Designing an antibody against an archaeal DUF371 protein

The surface that concerns us is a stretch of beta strands, with an adjoining loop, on a DUF371 domain-containing protein from Archaea. It offered our antibody Fv a patch of valines, isoleucines and threonines, mixed with charged side chains. Every structure and change in binding I describe was predicted by a computational model, and none was observed in an experiment.

The target sequence: MRVVEEIQAFGNPNIQATHRTTLAITKDEQLTKRGDCIVAVKASKGALNLTPRFKEIASRDDATITVIMKVNHKEEVLRGQGSSKLTFRHPNDLVIRKSNYVCNRTLCIHSNKGACDLSREFVVALQNPNQMIVITLIAEVNE

The starting antibody: VH: EVQLVESGGGLIQPGGSLRLSCAASGLEVDLQEMHWVRQAPGKGLEWVSVLYLDESTKYADSVKGRFTISRNNSKNTLYLQMNSLRAEDTAIYYCARSHQNKFYSWGQGTLVTVSS VL: DIQMTQSPSSVSASVGDRVTITCRASQGINNNLAWYQQKPGKAPQLLIYAASTLESGVPPRFSGSGSGTDFTLTITSLQPEDFASYYCQQGYGGPPFTFGGGTKVEIK

This is the structural model for those sequences.
């Protein structure tokens, strides 16, 4: 069983993508001191805006969460786990975590990548504020 | 580097069946929009089918009901099952991946000839 | 379905010539148009997407222009390796994806 979400977002000159344990996507336009973890701005969806079906599947402890970020023909793939503790209540943000910490922004836990794990060539593309970023979220369970 | 390698083409009689395979490396087929596109000898390109990330499918009207696109994730392979083959299905069949509705990786193609 | 009308169907040209290929969509597709090159016996390769953006590694003698319904591929100085067929393709709104009928460029 697989549910797919698509988010459109944009780059920002202040994206640094240096955070070791998290990676975040936000609807916000301004990127003040969060450039170490935020990798996309002006997103079309935050945690609250995900469909009920996606939230249902992703909120299972046996779910796998895959995040695909595409900029033109370049891509980065991140994988983590769902959790029954996920709430999906934050109106603006989505956060991928290597840890098991859950808040209203958390999309997935036990991610194989944080922001620093994105290639530097990909991060350079994210620093262009006119660069559209297509982000695909996949929540999947074996059934 | 992305590589897509089609196989399974050959000569088949009208009404027959054939399964094409597309072995992928440098990408994961279940994370891509994967397609079959065909080209009759000496003719232009015709889109055949797509398999999306959510496992939904679409088909060209000319093949709908006869062809089935599928994948095996553990083998990283895309398939096209072709049933009730007709002479007009004679073509080179390419697998391809798309992003934003354009095809940016293509295989080398495999020839299917439907003839008595 | 969105029909793509491509012209000419073939052109004979000399090395160094300027070649222009046109493609017209049966309805507005904004800039959702791609151009492909196909050399004999090979798969198509993406040249241009979003009507005018060159794919990585494509020589600058290739250019694309247009929006809406009318699109043009231009080769400003034809080289021997440009002997190929060229196809436009619309990507507006998803499948069915449709291609122009193709243009065969022959080098004399």
């Amino acid at each position: 069983m697989r549910v797919v979400e698509e988010i459109q977002a944009f780059g920002n000159p202040n994206i640094q993508a240096t955070h070791r344990t998290t990676l975040a996507i936000t609807k916000d336009e301004q990127l003040t001191k969060r450039g170490d973890c935020i990798v996309a701005v002006k997103a079309s969806k935050g945690a609250l805006n995900l469909t009920p079906r996606f939230k249902e599947i992703a909120s299972r402890d046996d779910a796998t969460i895959t995040v695909i970020m595409k900029v033109n023909h370049k891509e980065e793939v991140l994988r983590g786990q769902g959790s029954s503790k996920l709430t999906f209540r934050h109106p603006n943000d989505l956060v991928i975590r290597k840890s098991n910490y859950v808040c209203n922004r958390t999309l997935c836990i036990h991610s194989n990548k944080g922001a620093c794990d994105l290639s530097r060539e990909f991060v350079v593309a994210l620093q262009n504020p006119n660069q559209m970023i297509v982000i695909t979220l996949i929540a999947e369970v074996n059934e | 580097e992305v590589q897509l390698v089609e196989s399974g083409g050959g000569l088949i009689q009208p009404g027959g069946s054939l399964r094409l395979s597309c072995a992928a490396s440098g990408l994961e087929v279940d994370l891509q929009e994967m397609h079959w596109v065909r080209q009759a000898p000496g003719k232009g390109l015709e889109w055949v089918s797509v398999l999306y990330l959510d496992e939904s499918t679409k088909y060209a009207d000319s093949v709908k009901g006869r062809f089935t696109i599928s994948r095996n994730n553990s083998k990283n392979t895309l398939y096209l099952q072709m049933n009730s083959l007709r002479a007009e299905d004679t073509a080179i069949y390419y697998c391809a991946r798309s992003h934003q509705n354009k095809f940016y990786s293509w295989g080398q193609g495999t020839l299917v000839t439907v003839s008595s | 379905d969105i029909q793509m009308t491509q012209s000419p169907s073939s052109v004979s040209a000399s090395v160094g010539d300027r070649v222009t290929i046109t493609c017209r969509a049966s309805q507005g597709i904004n800039n959702n148009l791609a151009w492909y090159q196909q050399k004999p016996g090979k798969a198509p390769q993406l040249l241009i997407y979003a009507a005018s953006t060159l794919e990585s590694g494509v020589p600058p003698r290739f250019s694309g222009s247009g929006s809406g319904t009318d699109f043009t591929l231009t080769i400003t100085s034809l080289q021997p390796e440009d002997f190929a067929s060229y196809y436009c393709q619309q990507g507006y709104g998803g499948p069915p994806f449709t291609f122009g009928g193709g243009t065969k460029v022959e080098i004399k």

I number residues sequentially along each chain, without an antibody scheme, and anything called heavy or light belongs to the binder. At the start, heavy Glu28 and Asp30 formed salt bridges with target Arg79 and Arg2, respectively. Heavy Leu31 lay on the strands, while CDR-H3 reached the loop at target Asn72 and His73. Each mutant was built on the current lead, the best design up to that point.

The first mutant, heavy D30P, was predicted to be a far weaker binder than the starting design. In CDR-H1, the aspartate had held target Arg2 through packing, a salt bridge and a backbone hydrogen bond. Proline has no charge and restricts the backbone, either of which could explain why the model found no reliable placement for this mutant.

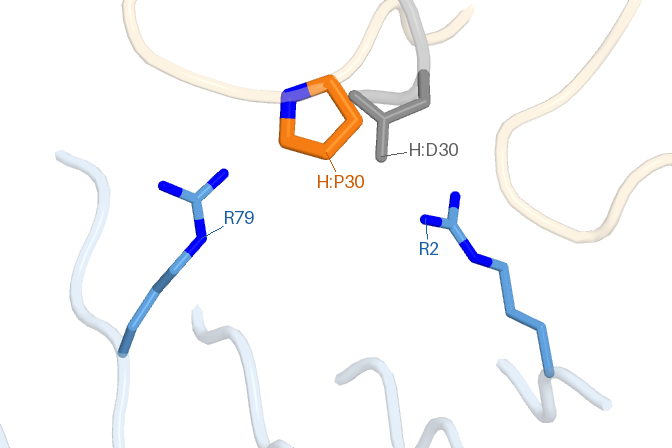
Heavy D30P is laid onto the earlier pose near target Arg2 and Arg79, with the old side chain gray, the new one orange and target residues blue. Dashes in these pictures mark polar contacts in a single prediction; a bond that most other predictions lack is treated as absent in the text.

Heavy L53D, against the current lead, came out far weaker in the prediction. This CDR-H2 leucine had rested on target Ile138 and made a backbone hydrogen bond to target Arg2. The new pose was uncertain, but a charge probably sat badly beside such a nonpolar surface.

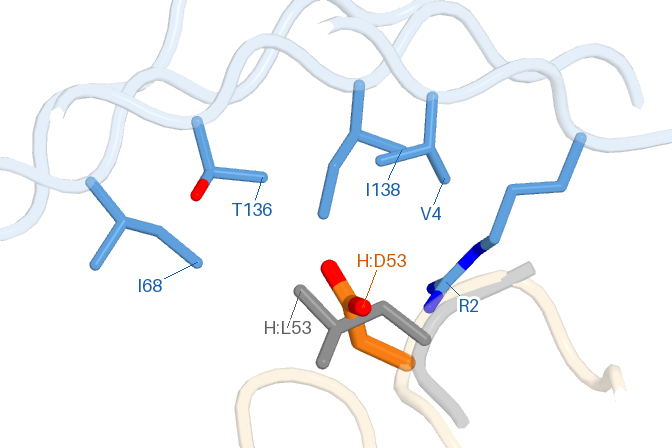
Heavy L53D is overlaid on the earlier pose, with target Arg2, Val4 and Ile138.

With light Y49L, predicted binding went down. This framework tyrosine had only grazed target Asn72, and the leucine mutant could not be placed with confidence. So faint a contact did little to explain the loss.

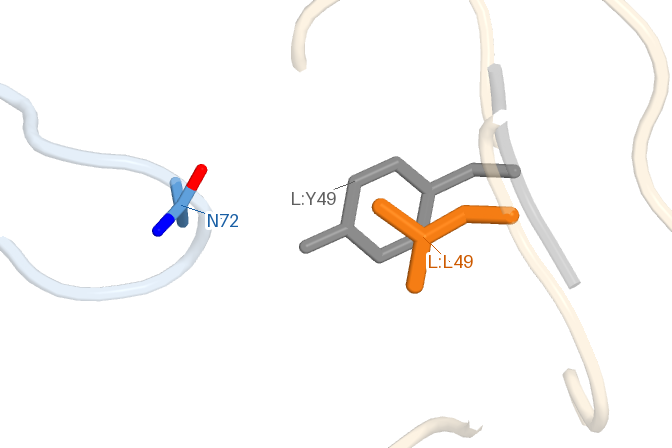
Light Y49L is shown beside target Asn72.

With light S56N applied, binding was expected to be reduced. The serine, in CDR-L2, had no lasting contact with the target, and the mutant's pose was unresolved, so the contacts offered no reason. The starting design remained the lead.

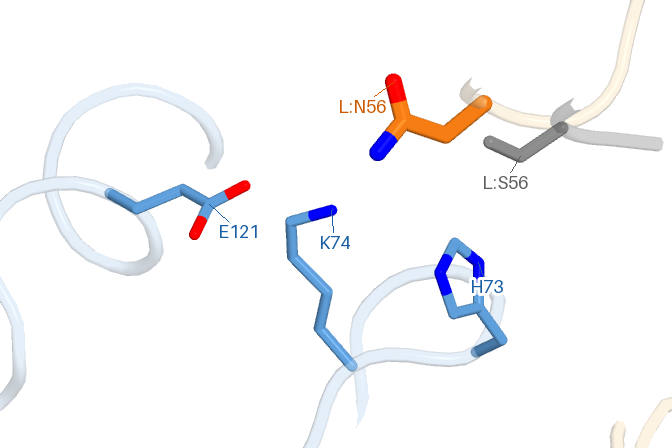
Light S56N is shown with target His73, Lys74 and Glu121.

With heavy H99Y, the modelled association improved greatly, and this mutant became the current lead. In CDR-H3, histidine had leaned on target Lys70 and Val134 and hydrogen bonded to the backbone of target Asn72. Tyrosine gave up that bond but extended the packing to target Asn72 and His73, while heavy Lys102 gained a hydrogen bond to target His73. The larger ring presumably covered the junction of strands and loop more fully.

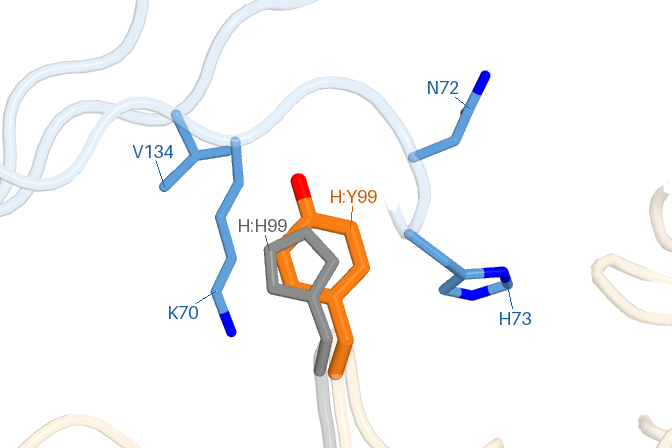
Heavy H99Y is shown among target Lys70, Asn72, His73 and Val134.

Heavy L53Y + heavy D54I + light E55S produced far looser computed binding than the current lead. Heavy Leu53 had made its backbone bond to target Arg2, heavy Asp54 had touched target Val4, and light Glu55 had packed against and hydrogen bonded to target His73. No dependable pose emerged, and we cannot blame any single edit.

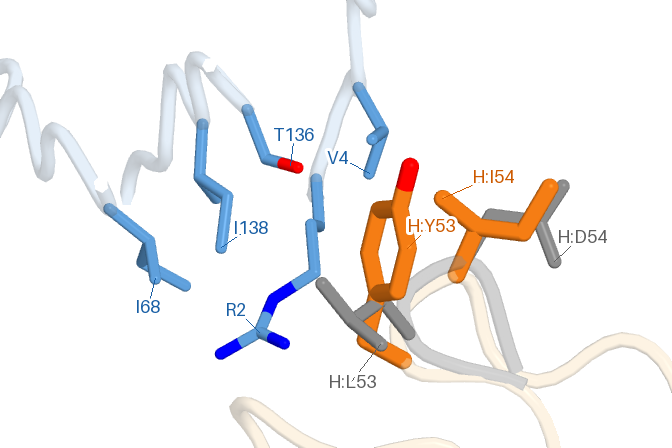
Heavy L53Y + D54I is laid onto the earlier pose near target Arg2, Val4 and Ile138.

The heavy Y104G mutant, set against the current lead, was a far weaker binder in the model. The tyrosine had lain against target His73. Glycine removed that ring and may also have loosened CDR-H3, though the resulting complex was too uncertain to tell.

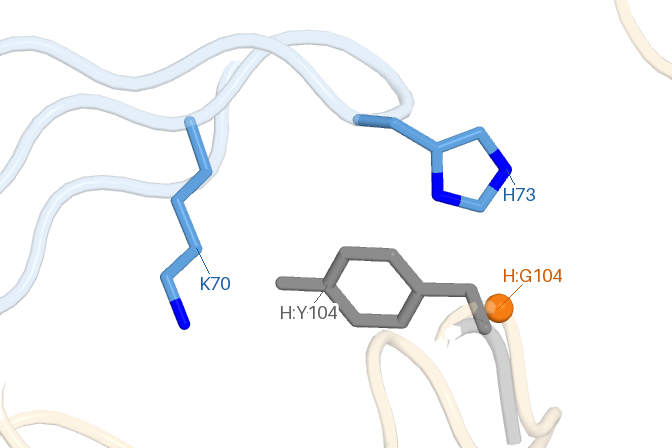
Heavy Y104G is shown with target Lys70 and His73.

Heavy E28N versus the current lead was predicted to be weaker. Glutamate had formed a salt bridge with target Arg79, whereas the shorter, neutral asparagine scarcely reached it. That suggested the charge pair was contributing.

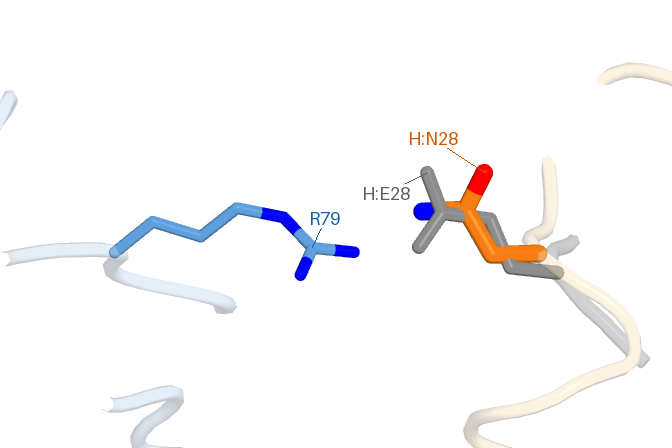
Heavy E28N is shown beside target Arg79.

What happened with heavy Q32H was that predicted binding went up, and the edit was carried forward. Both glutamine and histidine hydrogen bonded to target Glu75. The stiffer ring may have presented its donor better, but the contacts themselves did not distinguish the two.

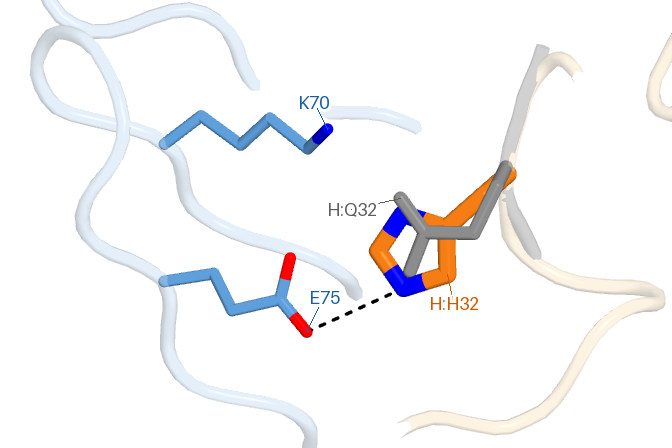
Heavy Q32H is shown with target Lys70 and Glu75.

With heavy Y99F applied, modelled binding was enhanced, giving us a new lead. Phenylalanine kept the packing against target Lys70, Asn72, His73 and Val134, and elsewhere heavy Asp54 settled against target Val4. The hydroxyl was apparently dispensable, and I would infer that this site preferred a less polar ring.

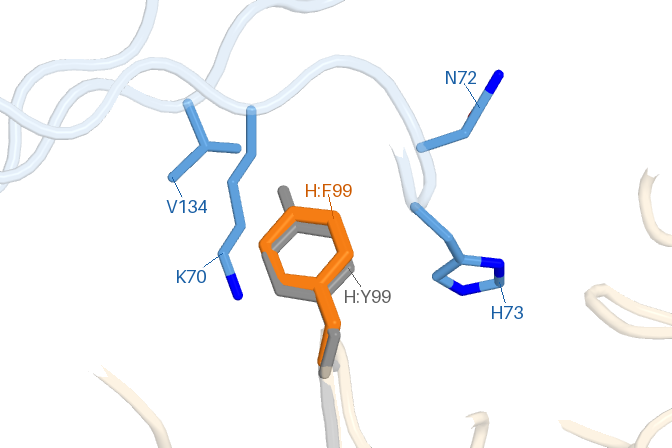
Heavy Y99F is shown among target Lys70, Asn72, His73 and Val134.

With heavy E28M + heavy L53M + light E55R, the computed association deteriorated sharply. The original residues had supplied, in order, the salt bridge to target Arg79, the backbone bond to target Arg2 and a hydrogen bond to target His73. The mutant had no trustworthy pose. Losing the charge at heavy 28 had been costly before and probably contributed, although the three effects could not be separated.

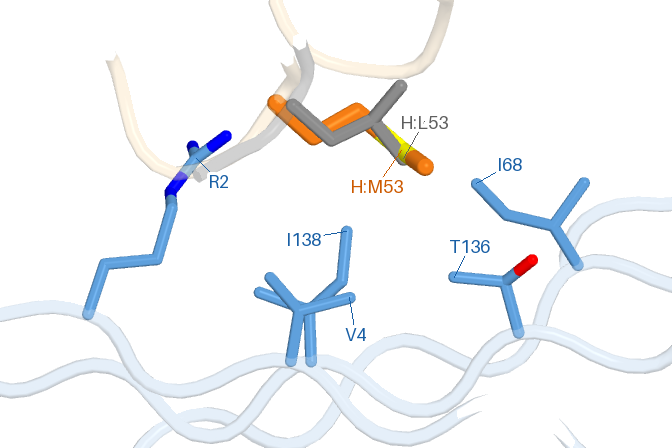
Heavy L53M is shown with target Arg2, Val4 and Ile138.

Heavy H32Q + E55D + K102E produced tighter predicted binding and became the current lead. The restored heavy Gln32 only brushed target Lys70 and Glu75, losing histidine's hydrogen bond. Heavy 55 made no steady contact before or after, and heavy Glu102 gave up the lysine's packing and hydrogen bond at target His73. Notice that contacts were lost while the design improved, so they did not explain the gain, and no single edit can take the credit.

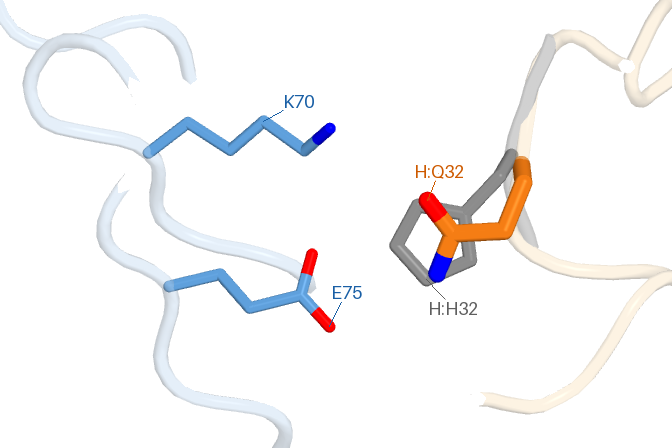
Heavy H32Q is shown with target Lys70 and Glu75.

The heavy L31F mutant was computed to be a weaker binder than the current lead. Leucine had sat on target Thr66 and Ile68, and phenylalanine touched those along with target Val77, Arg79 and Ile138. Touching more did not help, perhaps because the ring crowded a place that leucine already fitted.

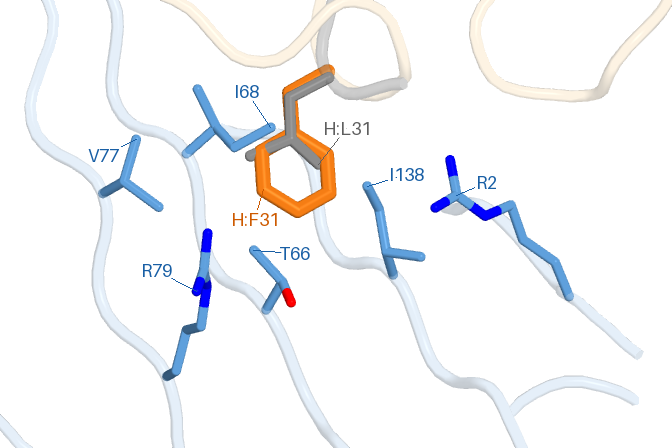
Heavy L31F is shown with target Thr66, Ile68, Val77, Arg79 and Ile138.

Heavy F99M, compared with the current lead, was far weaker in the prediction. Methionine met the same target residues as phenylalanine, but heavy Tyr104 lost a hydrogen bond to target Lys70. A flexible chain probably could not replace a flat ring, either as a packing surface or as a support for its neighbours.

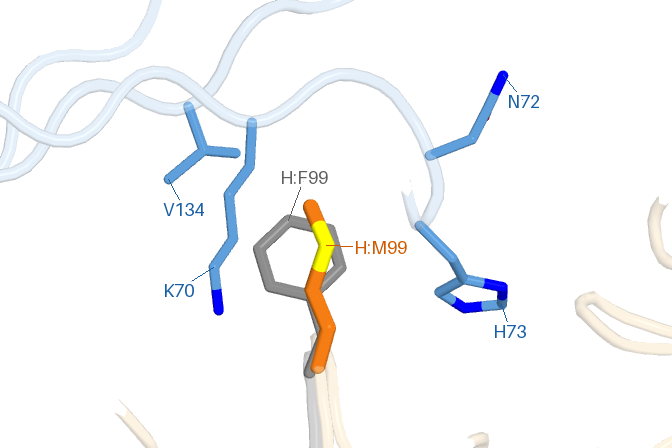
Heavy F99M is shown among target Lys70, Asn72, His73 and Val134.

With heavy D54I, modelled binding went down. Aspartate and isoleucine both rested against target Val4, so the contacts left the loss unexplained. Offering that valine a hydrophobic partner brought no benefit here.

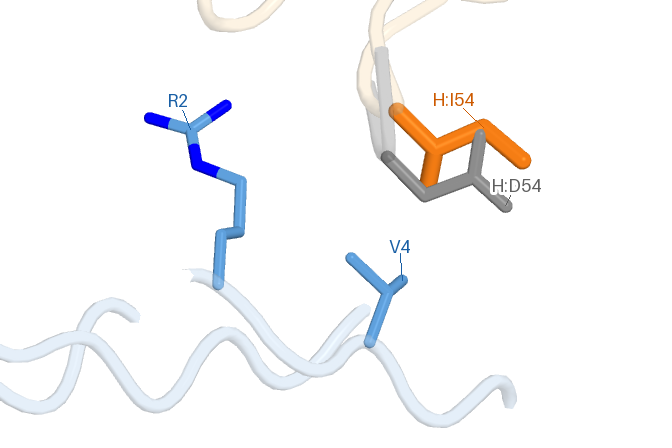
Heavy D54I is shown with target Arg2 and Val4.

With heavy L53W + R97K + F99L applied, binding was expected to be greatly reduced. Heavy Leu53 had bonded through the backbone to target Arg2, heavy Arg97 had just skimmed target Glu75, and heavy Phe99 had covered the site by the loop. The model could not settle on a complex. Losing the aromatic ring and adding a bulky tryptophan were both plausible causes, but neither was isolated.

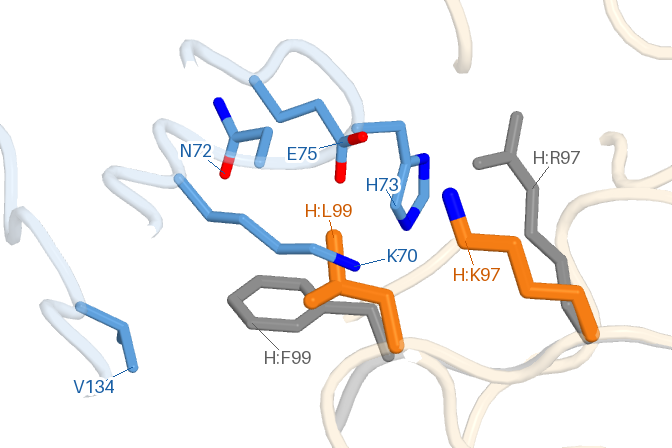
Heavy R97K + F99L is laid onto the earlier pose near target Lys70, Asn72, His73, Glu75 and Val134.

The best design overall was therefore the one that emerged from heavy H32Q + E55D + K102E. Since heavy 32 had returned to glutamine, it differed from the start by heavy E55D + H99F + K102E. It was predicted to bind far better than the start, with a confidently modelled interface.

Its sequence: VH: EVQLVESGGGLIQPGGSLRLSCAASGLEVDLQEMHWVRQAPGKGLEWVSVLYLDDSTKYADSVKGRFTISRNNSKNTLYLQMNSLRAEDTAIYYCARSFQNEFYSWGQGTLVTVSS VL: DIQMTQSPSSVSASVGDRVTITCRASQGINNNLAWYQQKPGKAPQLLIYAASTLESGVPPRFSGSGSGTDFTLTITSLQPEDFASYYCQQGYGGPPFTFGGGTKVEIK

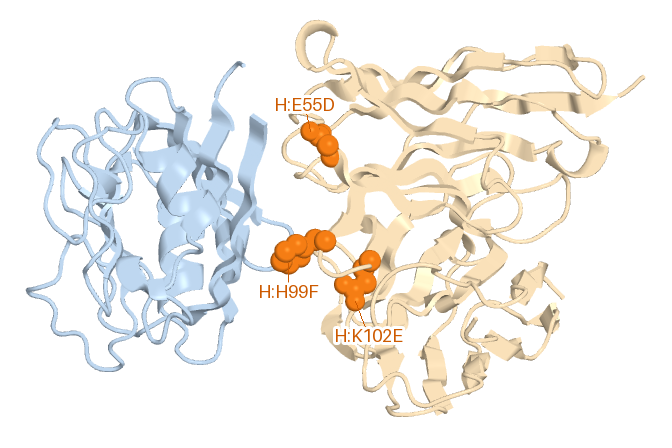
The whole final complex is shown with the target pale blue, the binder pale orange and the side chains that differ from the start as orange spheres.

So what did this target want? The predictions favored an aromatic ring at heavy 99 against target Lys70, Asn72, His73 and Val134, with phenylalanine ahead of tyrosine, and histidine and methionine far behind. Around it, they favored keeping heavy Tyr104 at target Lys70 and His73, and light Tyr49, which ended up hydrogen bonded to target Asn72. Light Glu55 also held target His73, though it was never edited alone.

On the strands, the predictions favored acidic side chains at heavy 28 and 30, facing target Arg79 and Arg2, with leucines at heavy 31 and 53 and aspartate at heavy 54. The things to avoid were proline at heavy 30, a negative charge at heavy 53, a bulky ring at heavy 31, isoleucine at heavy 54, asparagine at light 56, and the loss of the aromatic rings gathered around the target's loop.